Client: The target is a bacterial DUF5069 domain-containing protein, or possibly one domain of it: MKNVGLRSPSEQVGGFVYFGRMVDQMRAHASGQLPPDYQANLGKGLDELCVNFLGVSYNLVVQYVSEGLSDEAILQSCFGMGHRPSEAEIYNLHVERIHA

The starting nanobody, numbered sequentially along its chain, is: QVQLQESGGGSVQAGGSLRLSCVASGSTFSDYEMDWYRQAPGKQRELVAGIDTDGRIHYGDFVKGRFTISRDNAKNTVYLQMDSLKPEDTAVYYCAAIYDGPGGQFEVYWGHGTQVTVSS

Backbone model:
Amino acid sequence: MKNVGLRSPSEQVGGFVYFGRMVDQMRAHASGQLPPDYQANLGKGLDELCVNFLGVSYNLVVQYVSEGLSDEAILQSCFGMGHRPSEAEIYNLHVERIHA
Amino acid sequence: QVQLQESGGGSVQAGGSLRLSCVASGSTFSDYEMDWYRQAPGKQRELVAGIDTDGRIHYGDFVKGRFTISRDNAKNTVYLQMDSLKPEDTAVYYCAAIYDGPGGQFEVYWGHGTQVTVSS
């Protein structure tokens, strides 16, 4: 992970943790630069939690990435198609355990 | 696997400074991203700052410019320098160690927290 140029899962975009990391993975995958170990987990775990949080499908976000949208534009499109998470929902994403 | 202990909290007047430390044991410190979180009474825990294994730093939106995170791998320690403190910075501050494995899977270990109180 750390040597592949992906943002930290704790780094925020518009107050949202993990979203930037998920989009980095999508972009790296689209350009053929995501290592196979990372490809097996696309759309699972925190990816799934993140898109469920936004009320959209994983593949819709992949579509926005393919259109070349910025991080902020993707978030705004998700708000329009799904919903804007509450502070409590953002908190749960910040501290959610990914391996139980 | 990782034990974390915060220190350096306390009471300070608004405008003052504190330096928090978090010492890690039980695993190879240099393999972990180190984050600081805080939780004020009645509020959710929120990211303050993080420093990854390559030394790249990120801050929570509310914190940029006032707080500085750093790490010393030789001492297994991460620091949070807090300047220009405000009463709204009053919270318990937690250290976290994050292992970010292949495939976007990760493990999180938490410290016990240190109280910071800022009086007006």

Consultant: Nothing here is measured in a lab; every structure is computed, and every effect is judged by how a prediction model rates the interface.

Client: What does G104A do to the nanobody?

Consultant: It is less likely to bind, by the model. G104, in the CDR3 loop, only grazes the target's R21 and Y38, yet with alanine there the complex has no reliable placement. The loop may need glycine's flexibility or its lack of a side chain.

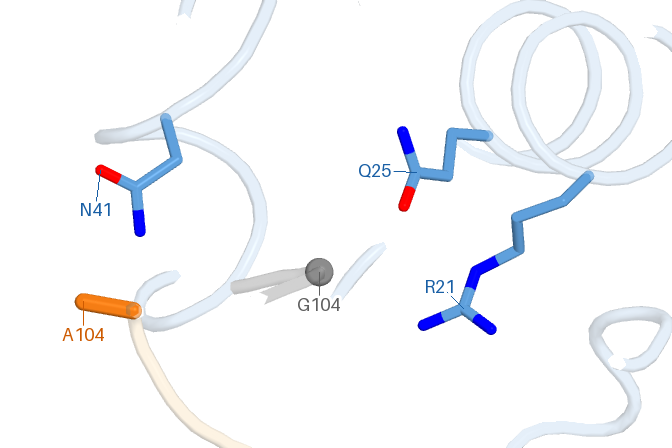
G104A laid onto the earlier pose near target R21, Q25 and N41, with the old side chain gray, the new one orange and target residues blue. Each close-up shows one of several predicted models, with close polar atoms joined by dashes; some don't hold up in repeat predictions, and the text doesn't count them.

Client: And D100W, in the same loop?

Consultant: Predicted binding is far weaker. D100 rests against the target's M1 and forms a salt bridge with its R21. Tryptophan cannot supply that negative charge, and the model no longer docks the nanobody with confidence.

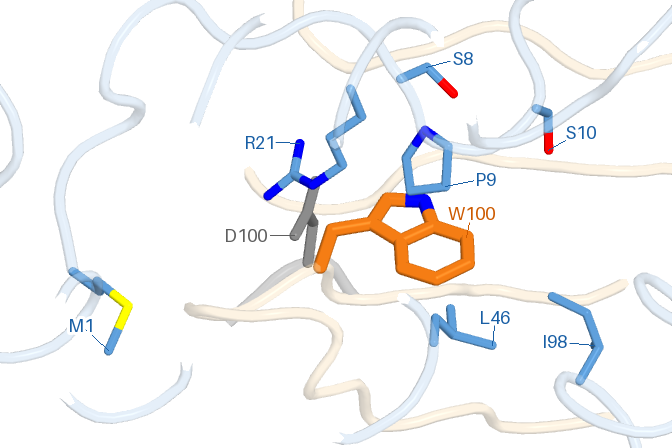
D100W with target residues including M1, P9 and R21.

Client: What about D100R/G104R?

Consultant: This variant is much less likely to bind, by the model, and its pose is uncertain. It puts positive charges at two positions that lay by the target's positive R21, and removes the salt bridge. Repulsion is plausible, though the swaps cannot be judged separately.

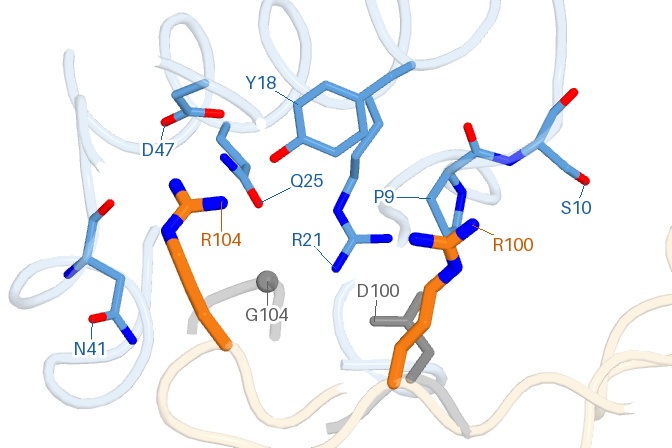
D100R/G104R laid onto the earlier pose, with target Y18, R21, Q25 and D47 among the residues drawn.

Client: How does D100F fare?

Consultant: It is predicted to bind far more weakly, again without a trustworthy pose. An aromatic ring apparently cannot replace aspartate's pairing with target R21.

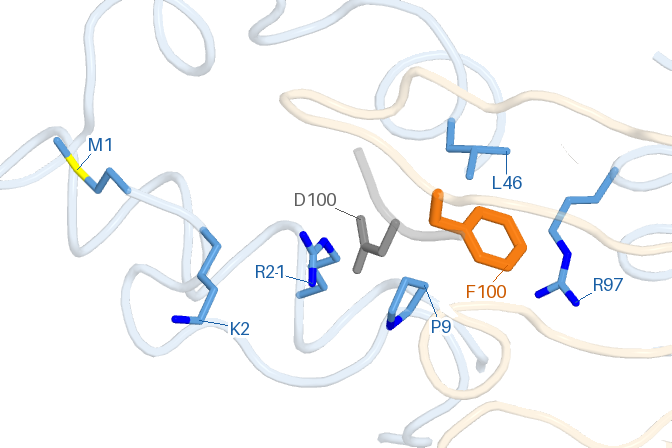
D100F with target residues including M1, R21 and L46.

Client: And G104Y?

Consultant: The model rates it less likely to bind. As with alanine, glycine's light contact with target R21 and Y38 gives way to an unresolved pose, so a small side chain and a large one both seem unwelcome.

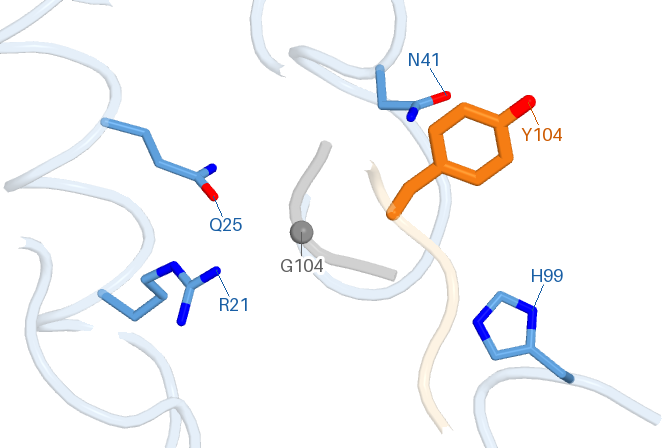
G104Y laid onto the earlier pose beside target R21, Q25, N41 and H99.

Client: What happens next door, with G103F?

Consultant: Predicted binding is essentially unchanged. G103's backbone hydrogen-bonds to target N41. F103 instead lies against target D37 and bonds to it backbone to backbone, while the binder's P102 gains contact with target Y38. It looks like an even trade, and the starting sequence remains the template, the design that swaps are made on and compared with.

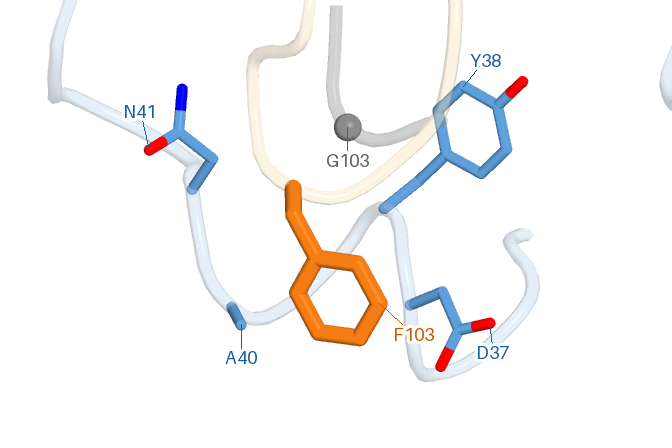
G103F with target D37, Y38, A40 and N41.

Client: What of D31S/D35N/G103Y/Q105N?

Consultant: Together they make binding less likely, by the model, and leave no dependable pose. In the template, D35 of CDR1 hydrogen-bonds to target S10 and G103 to target N41, while D31 and Q105 only brush the target's K2 and N41. Disturbing either bond could matter, but no one swap can be blamed.

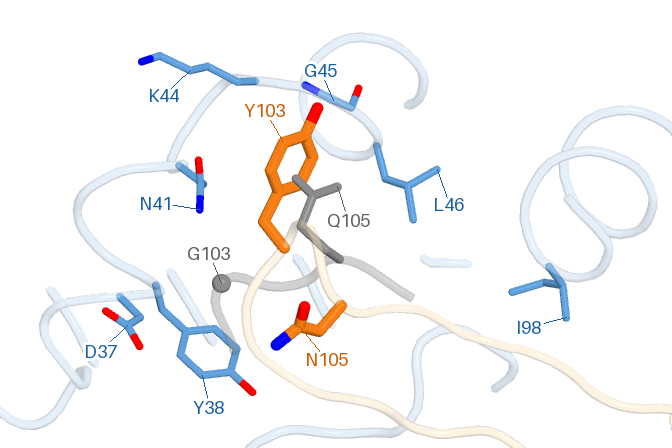
The G103Y/Q105N swaps with target residues including D37, Y38 and N41.

Client: And T53I, in CDR2?

Consultant: It is about as likely to bind as the template, by the model. Threonine and isoleucine both lean on target K2, so the greasier side chain finds no new partner. The swap is not kept.

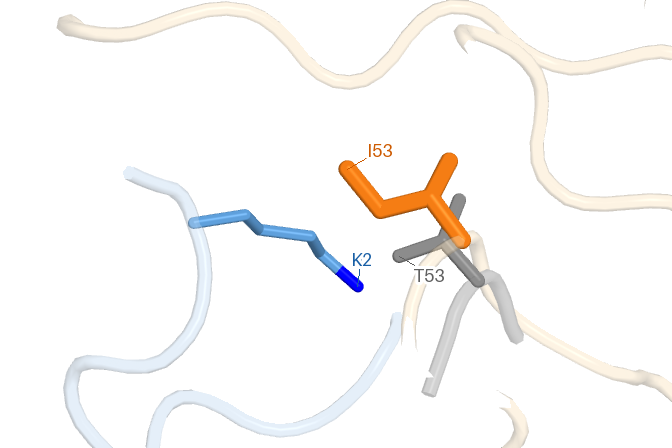
T53I beside target K2.

Client: What does D31E/E33Y do in CDR1?

Consultant: It is predicted to bind far more tightly, and becomes the template. E33 hydrogen-bonded to the target's S8 and S10. In a shifted pose, Y33 lies against target S8 and P9 and hydrogen-bonds to N3, R21 and the L6 backbone. Position 31 loses its faint contact with target K2.

The binder's framework residue Y37 also gains packing and a hydrogen bond with target H99, and D100 bonds to target Y38, while T53 and P102 lose their packing. Tyrosine, with a ring to cover proline and a hydroxyl for polar partners, is the likelier contributor, but it is not tested alone.

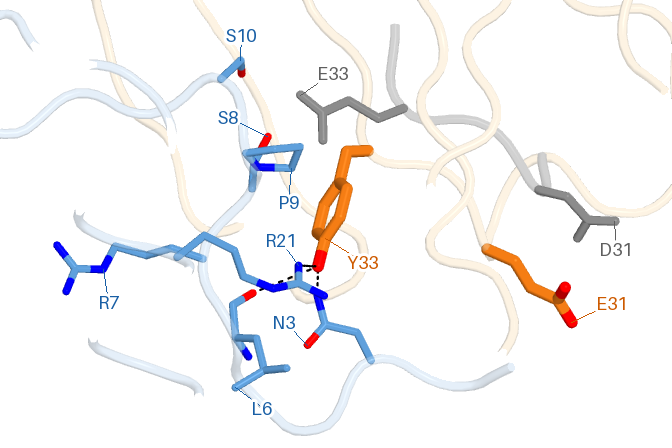
D31E/E33Y with target residues including N3, L6, S8, P9 and R21.

Client: And P102G on that template?

Consultant: Predicted binding tightens, so this swap is carried forward too. Proline only skimmed target D37; glycine sits loosely by target R21, Q25, Y38 and N41. The pose shifts, the backbone of the binder's G103 gains hydrogen bonds to target Y18 and R21, and framework L47 meets target S10. Y33 gives up its bonds to target L6 and R21, and D100 its bond to Y38. Removing proline's rigid ring probably lets CDR3 settle its backbone against the target.

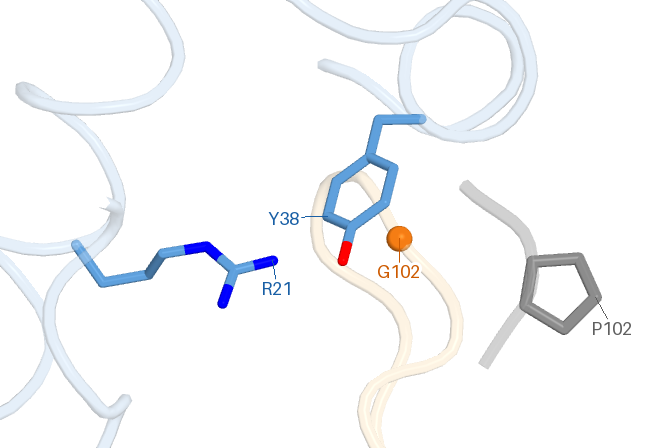
P102G near target R21 and Y38, with the old binder laid onto the new pose.

Client: What does G104A do in this pose?

Consultant: The variant is predicted to bind more weakly. G104 now bonds backbone to backbone with target N41 and L46. Alanine keeps the L46 bond and adds one to Y18, but loses N41, and neighbouring G103 lets go of target Y18, R21 and Q25. Y33 and D100 regain bonds to target R21 and Y38, apparently too little compensation. Even a methyl group seems to disturb this turn.

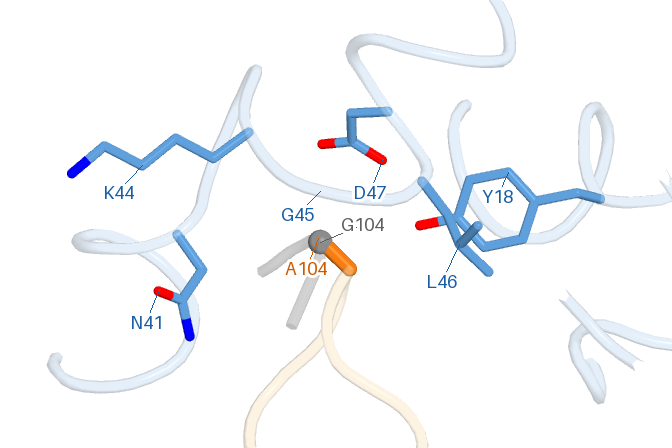
G104A with target residues including Y18, N41 and L46.

Client: How about Y33W?

Consultant: By the model, it is less likely to bind. Tryptophan keeps tyrosine's packing on target S8 and P9 and extends it to R7, while the binder's Y37 picks up target I98. These added contacts do not explain the decline.

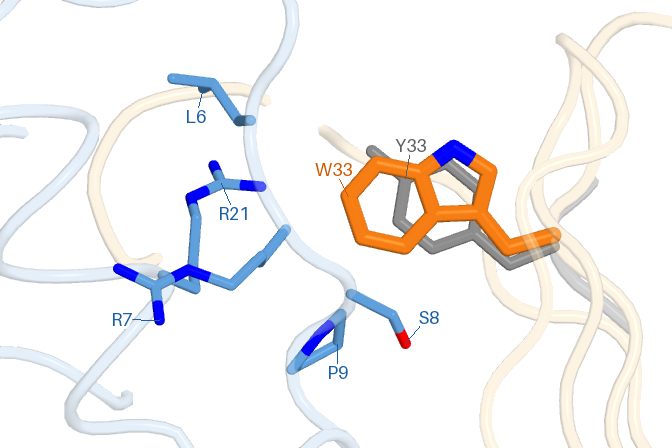
Y33W with target L6, R7, S8, P9 and R21.

Client: And Y33N/D100E/G104L/F106L?

Consultant: Weaker binding is predicted. The pose shifts, and N33 hardly reaches target S8 and P9. E100 keeps the salt bridge to target R21. L104 lies along target N41, K44 and G45 but retains only the L46 backbone bond. L106 holds target P9 and L46 and adds I98, yet lacks phenylalanine's reach to Y18 and R21, which G103 also releases. Losing the aromatic rings and straining the turn could both contribute.

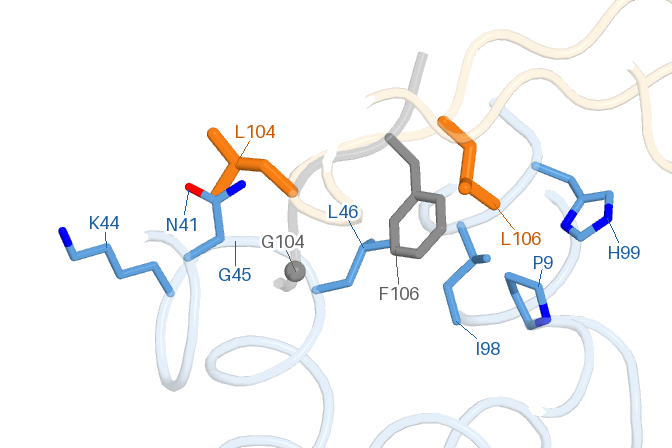
The G104L/F106L swaps with target residues including P9, N41, K44, G45 and L46.

Client: What about Y33E/Q105G?

Consultant: This pair is far less likely to bind, by the model. Glutamate restores the original hydrogen bonds to target S8 and S10 but gives up the ring's packing on S8 and P9. G105 loses most of glutamine's contact with target N41, and G103 loses its bond to R21. That fits a preference for tyrosine at 33, though Q105G may share the cost.

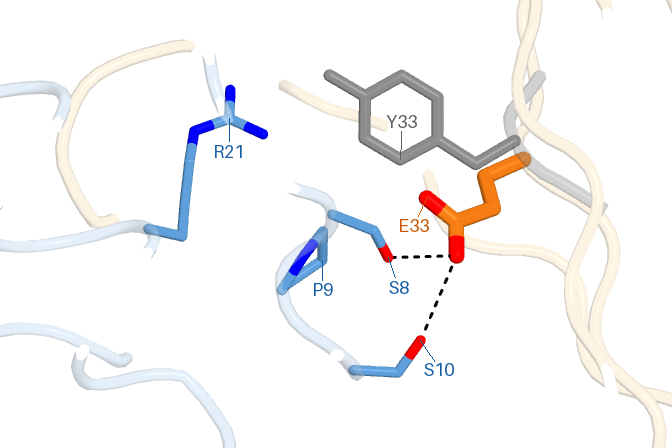
Y33E with target S8, P9, S10 and R21.

Client: And G104Y/V108I?

Consultant: The prediction is for weaker binding. Y104 lies over target N41, K44 and G45, but glycine's backbone bonds to N41 and L46 are gone, as are those from G103 to target R21, Q25 and Y38. V108 was just within reach of target I98, and I108 rests on H99. The swaps are not separated, but side-chain packing seems a poor substitute for those backbone bonds.

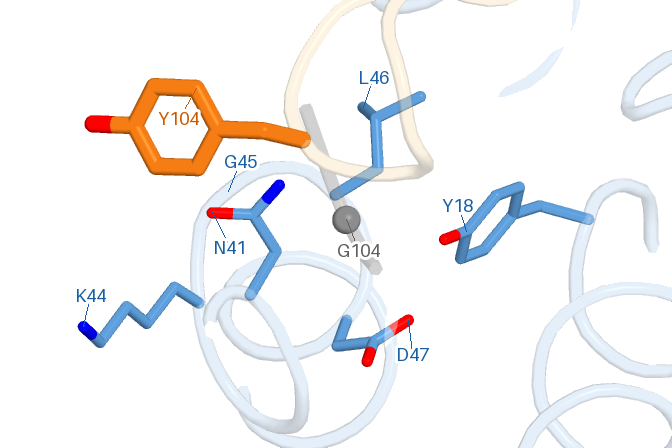
G104Y with target residues including N41, K44, G45 and L46.

Client: What comes of D52N/Y99R/E107T/V108W?

Consultant: It is predicted to bind more tightly, and is the new template. In CDR2, D52 had no stable partner, whereas N52 hydrogen-bonds to the target's L6 backbone and sits against S8. W108 trades valine's slight touch on target I98 for packing on P9 and L46, a nonpolar patch suited to a broad ring. Binder positions 99 and 107 have no lasting contact before or after.

Elsewhere, Y33 regains target R21, the binder's Y37 meets target I98, and the backbone of framework Q44 bonds to target Y91, although G103 loses Y18. N52 and W108 offer the most visible explanation, but the credit belongs to the set.

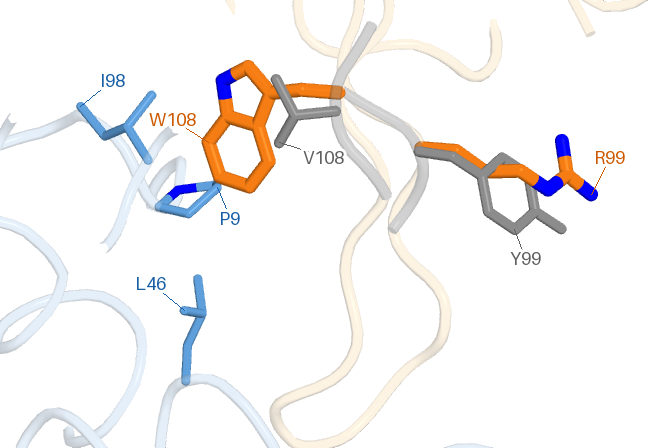
The Y99R/V108W swaps with target P9, L46 and I98.

Client: And the binder swaps I98L/G103N/G104T/Q105E?

Consultant: They make it less likely to bind, by the model. L98 sits more fully on target P9, and T104 against N41, K44 and G45. However, the glycines' backbone bonds to target R21, Q25, Y38, N41 and L46 all disappear, and E105 leaves N41. The framework also loses its bond to target Y91 and its packing on V95 and I98, while gaining H99. Disruption of the glycine turn is a likely cause.

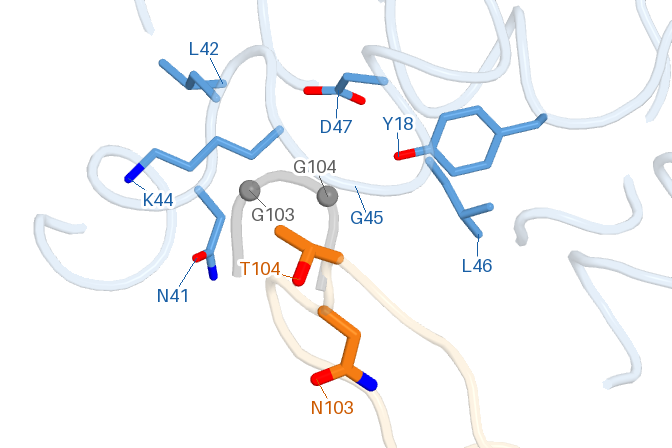
The G103N/G104T swaps with target residues including Y18, N41, K44, G45 and L46.

Client: What about G101T/G103W?

Consultant: Predicted binding weakens. T101 loses glycine's marginal contact with target N41. W103 bonds to N41 through its backbone, in place of G103's bonds to target R21, Q25 and Y38, and the same framework contacts are lost despite new bonds from Y33, D100 and W108. Phenylalanine at 103 was neutral in the starting design, so bulk may matter only once the loop lies this close. T101 could also contribute.

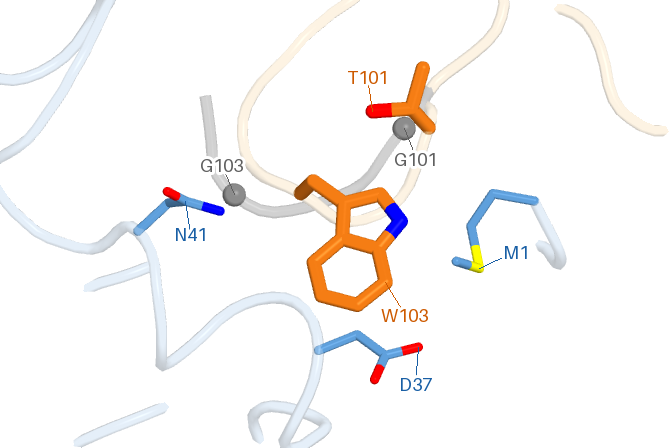
G101T/G103W near target M1, D37 and N41, with the old binder laid onto the new pose.

Client: And D100E by itself?

Consultant: It is predicted to bind more weakly. Glutamate keeps the salt bridge to target R21 and adds packing and a hydrogen bond with Y38, but leaves M1, and the binder's G103 loses its own bond to R21. Charge alone is apparently not enough: aspartate's shorter reach may let both binder residues share that arginine.

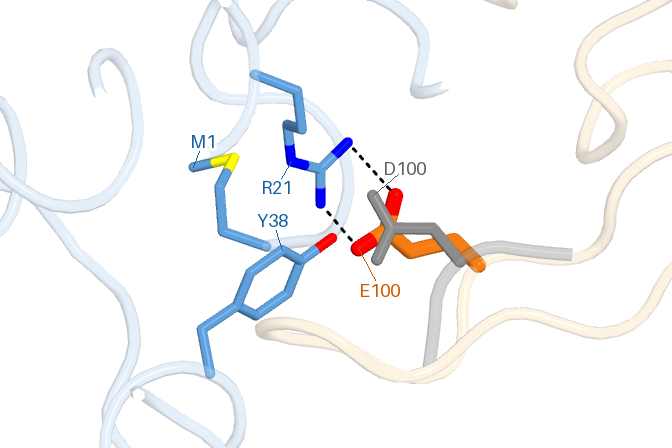
D100E with target M1, R21 and Y38.

Client: Which design comes out best overall?

Consultant: The template carrying D31E/E33Y/D52N/Y99R/P102G/E107T/V108W. It has a confidently modelled interface and is predicted to bind far more tightly than the start: QVQLQESGGGSVQAGGSLRLSCVASGSTFSEYYMDWYRQAPGKQRELVAGINTDGRIHYGDFVKGRFTISRDNAKNTVYLQMDSLKPEDTAVYYCAAIRDGGGGQFTWYWGHGTQVTVSS

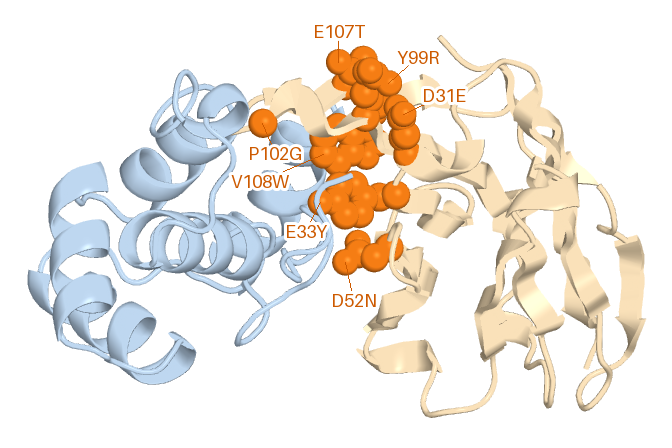
The whole final complex, with the target pale blue, the binder pale orange and side chains that differ from the start as orange spheres.

Client: So what does this target want from a binder?

Consultant: The predictions favor a short acidic side chain, aspartate, at binder position 100 to pair with target R21. They favor glycines from 102 to 104, which let the backbone of 103 and 104 bond to target R21, Q25, Y38, N41 and L46. Aromatic rings cover target P9: tyrosine at 33, with F106 and W108 also reaching L46, although their individual contributions are not isolated.

Around that core, the best model has polar N52, D35, H58 and R56 along the target's L6 to E11 loop, and framework Y37, Q44 and W110 against the helix bearing target Y91, V95 and I98.

The predictions argue against aromatic or longer acidic residues at 100, and probably positive ones, as well as proline at 102, tryptophan at 33 and any side chain at 104. Extra packing is not favored when it costs the CDR3 loop its backbone hydrogen bonds.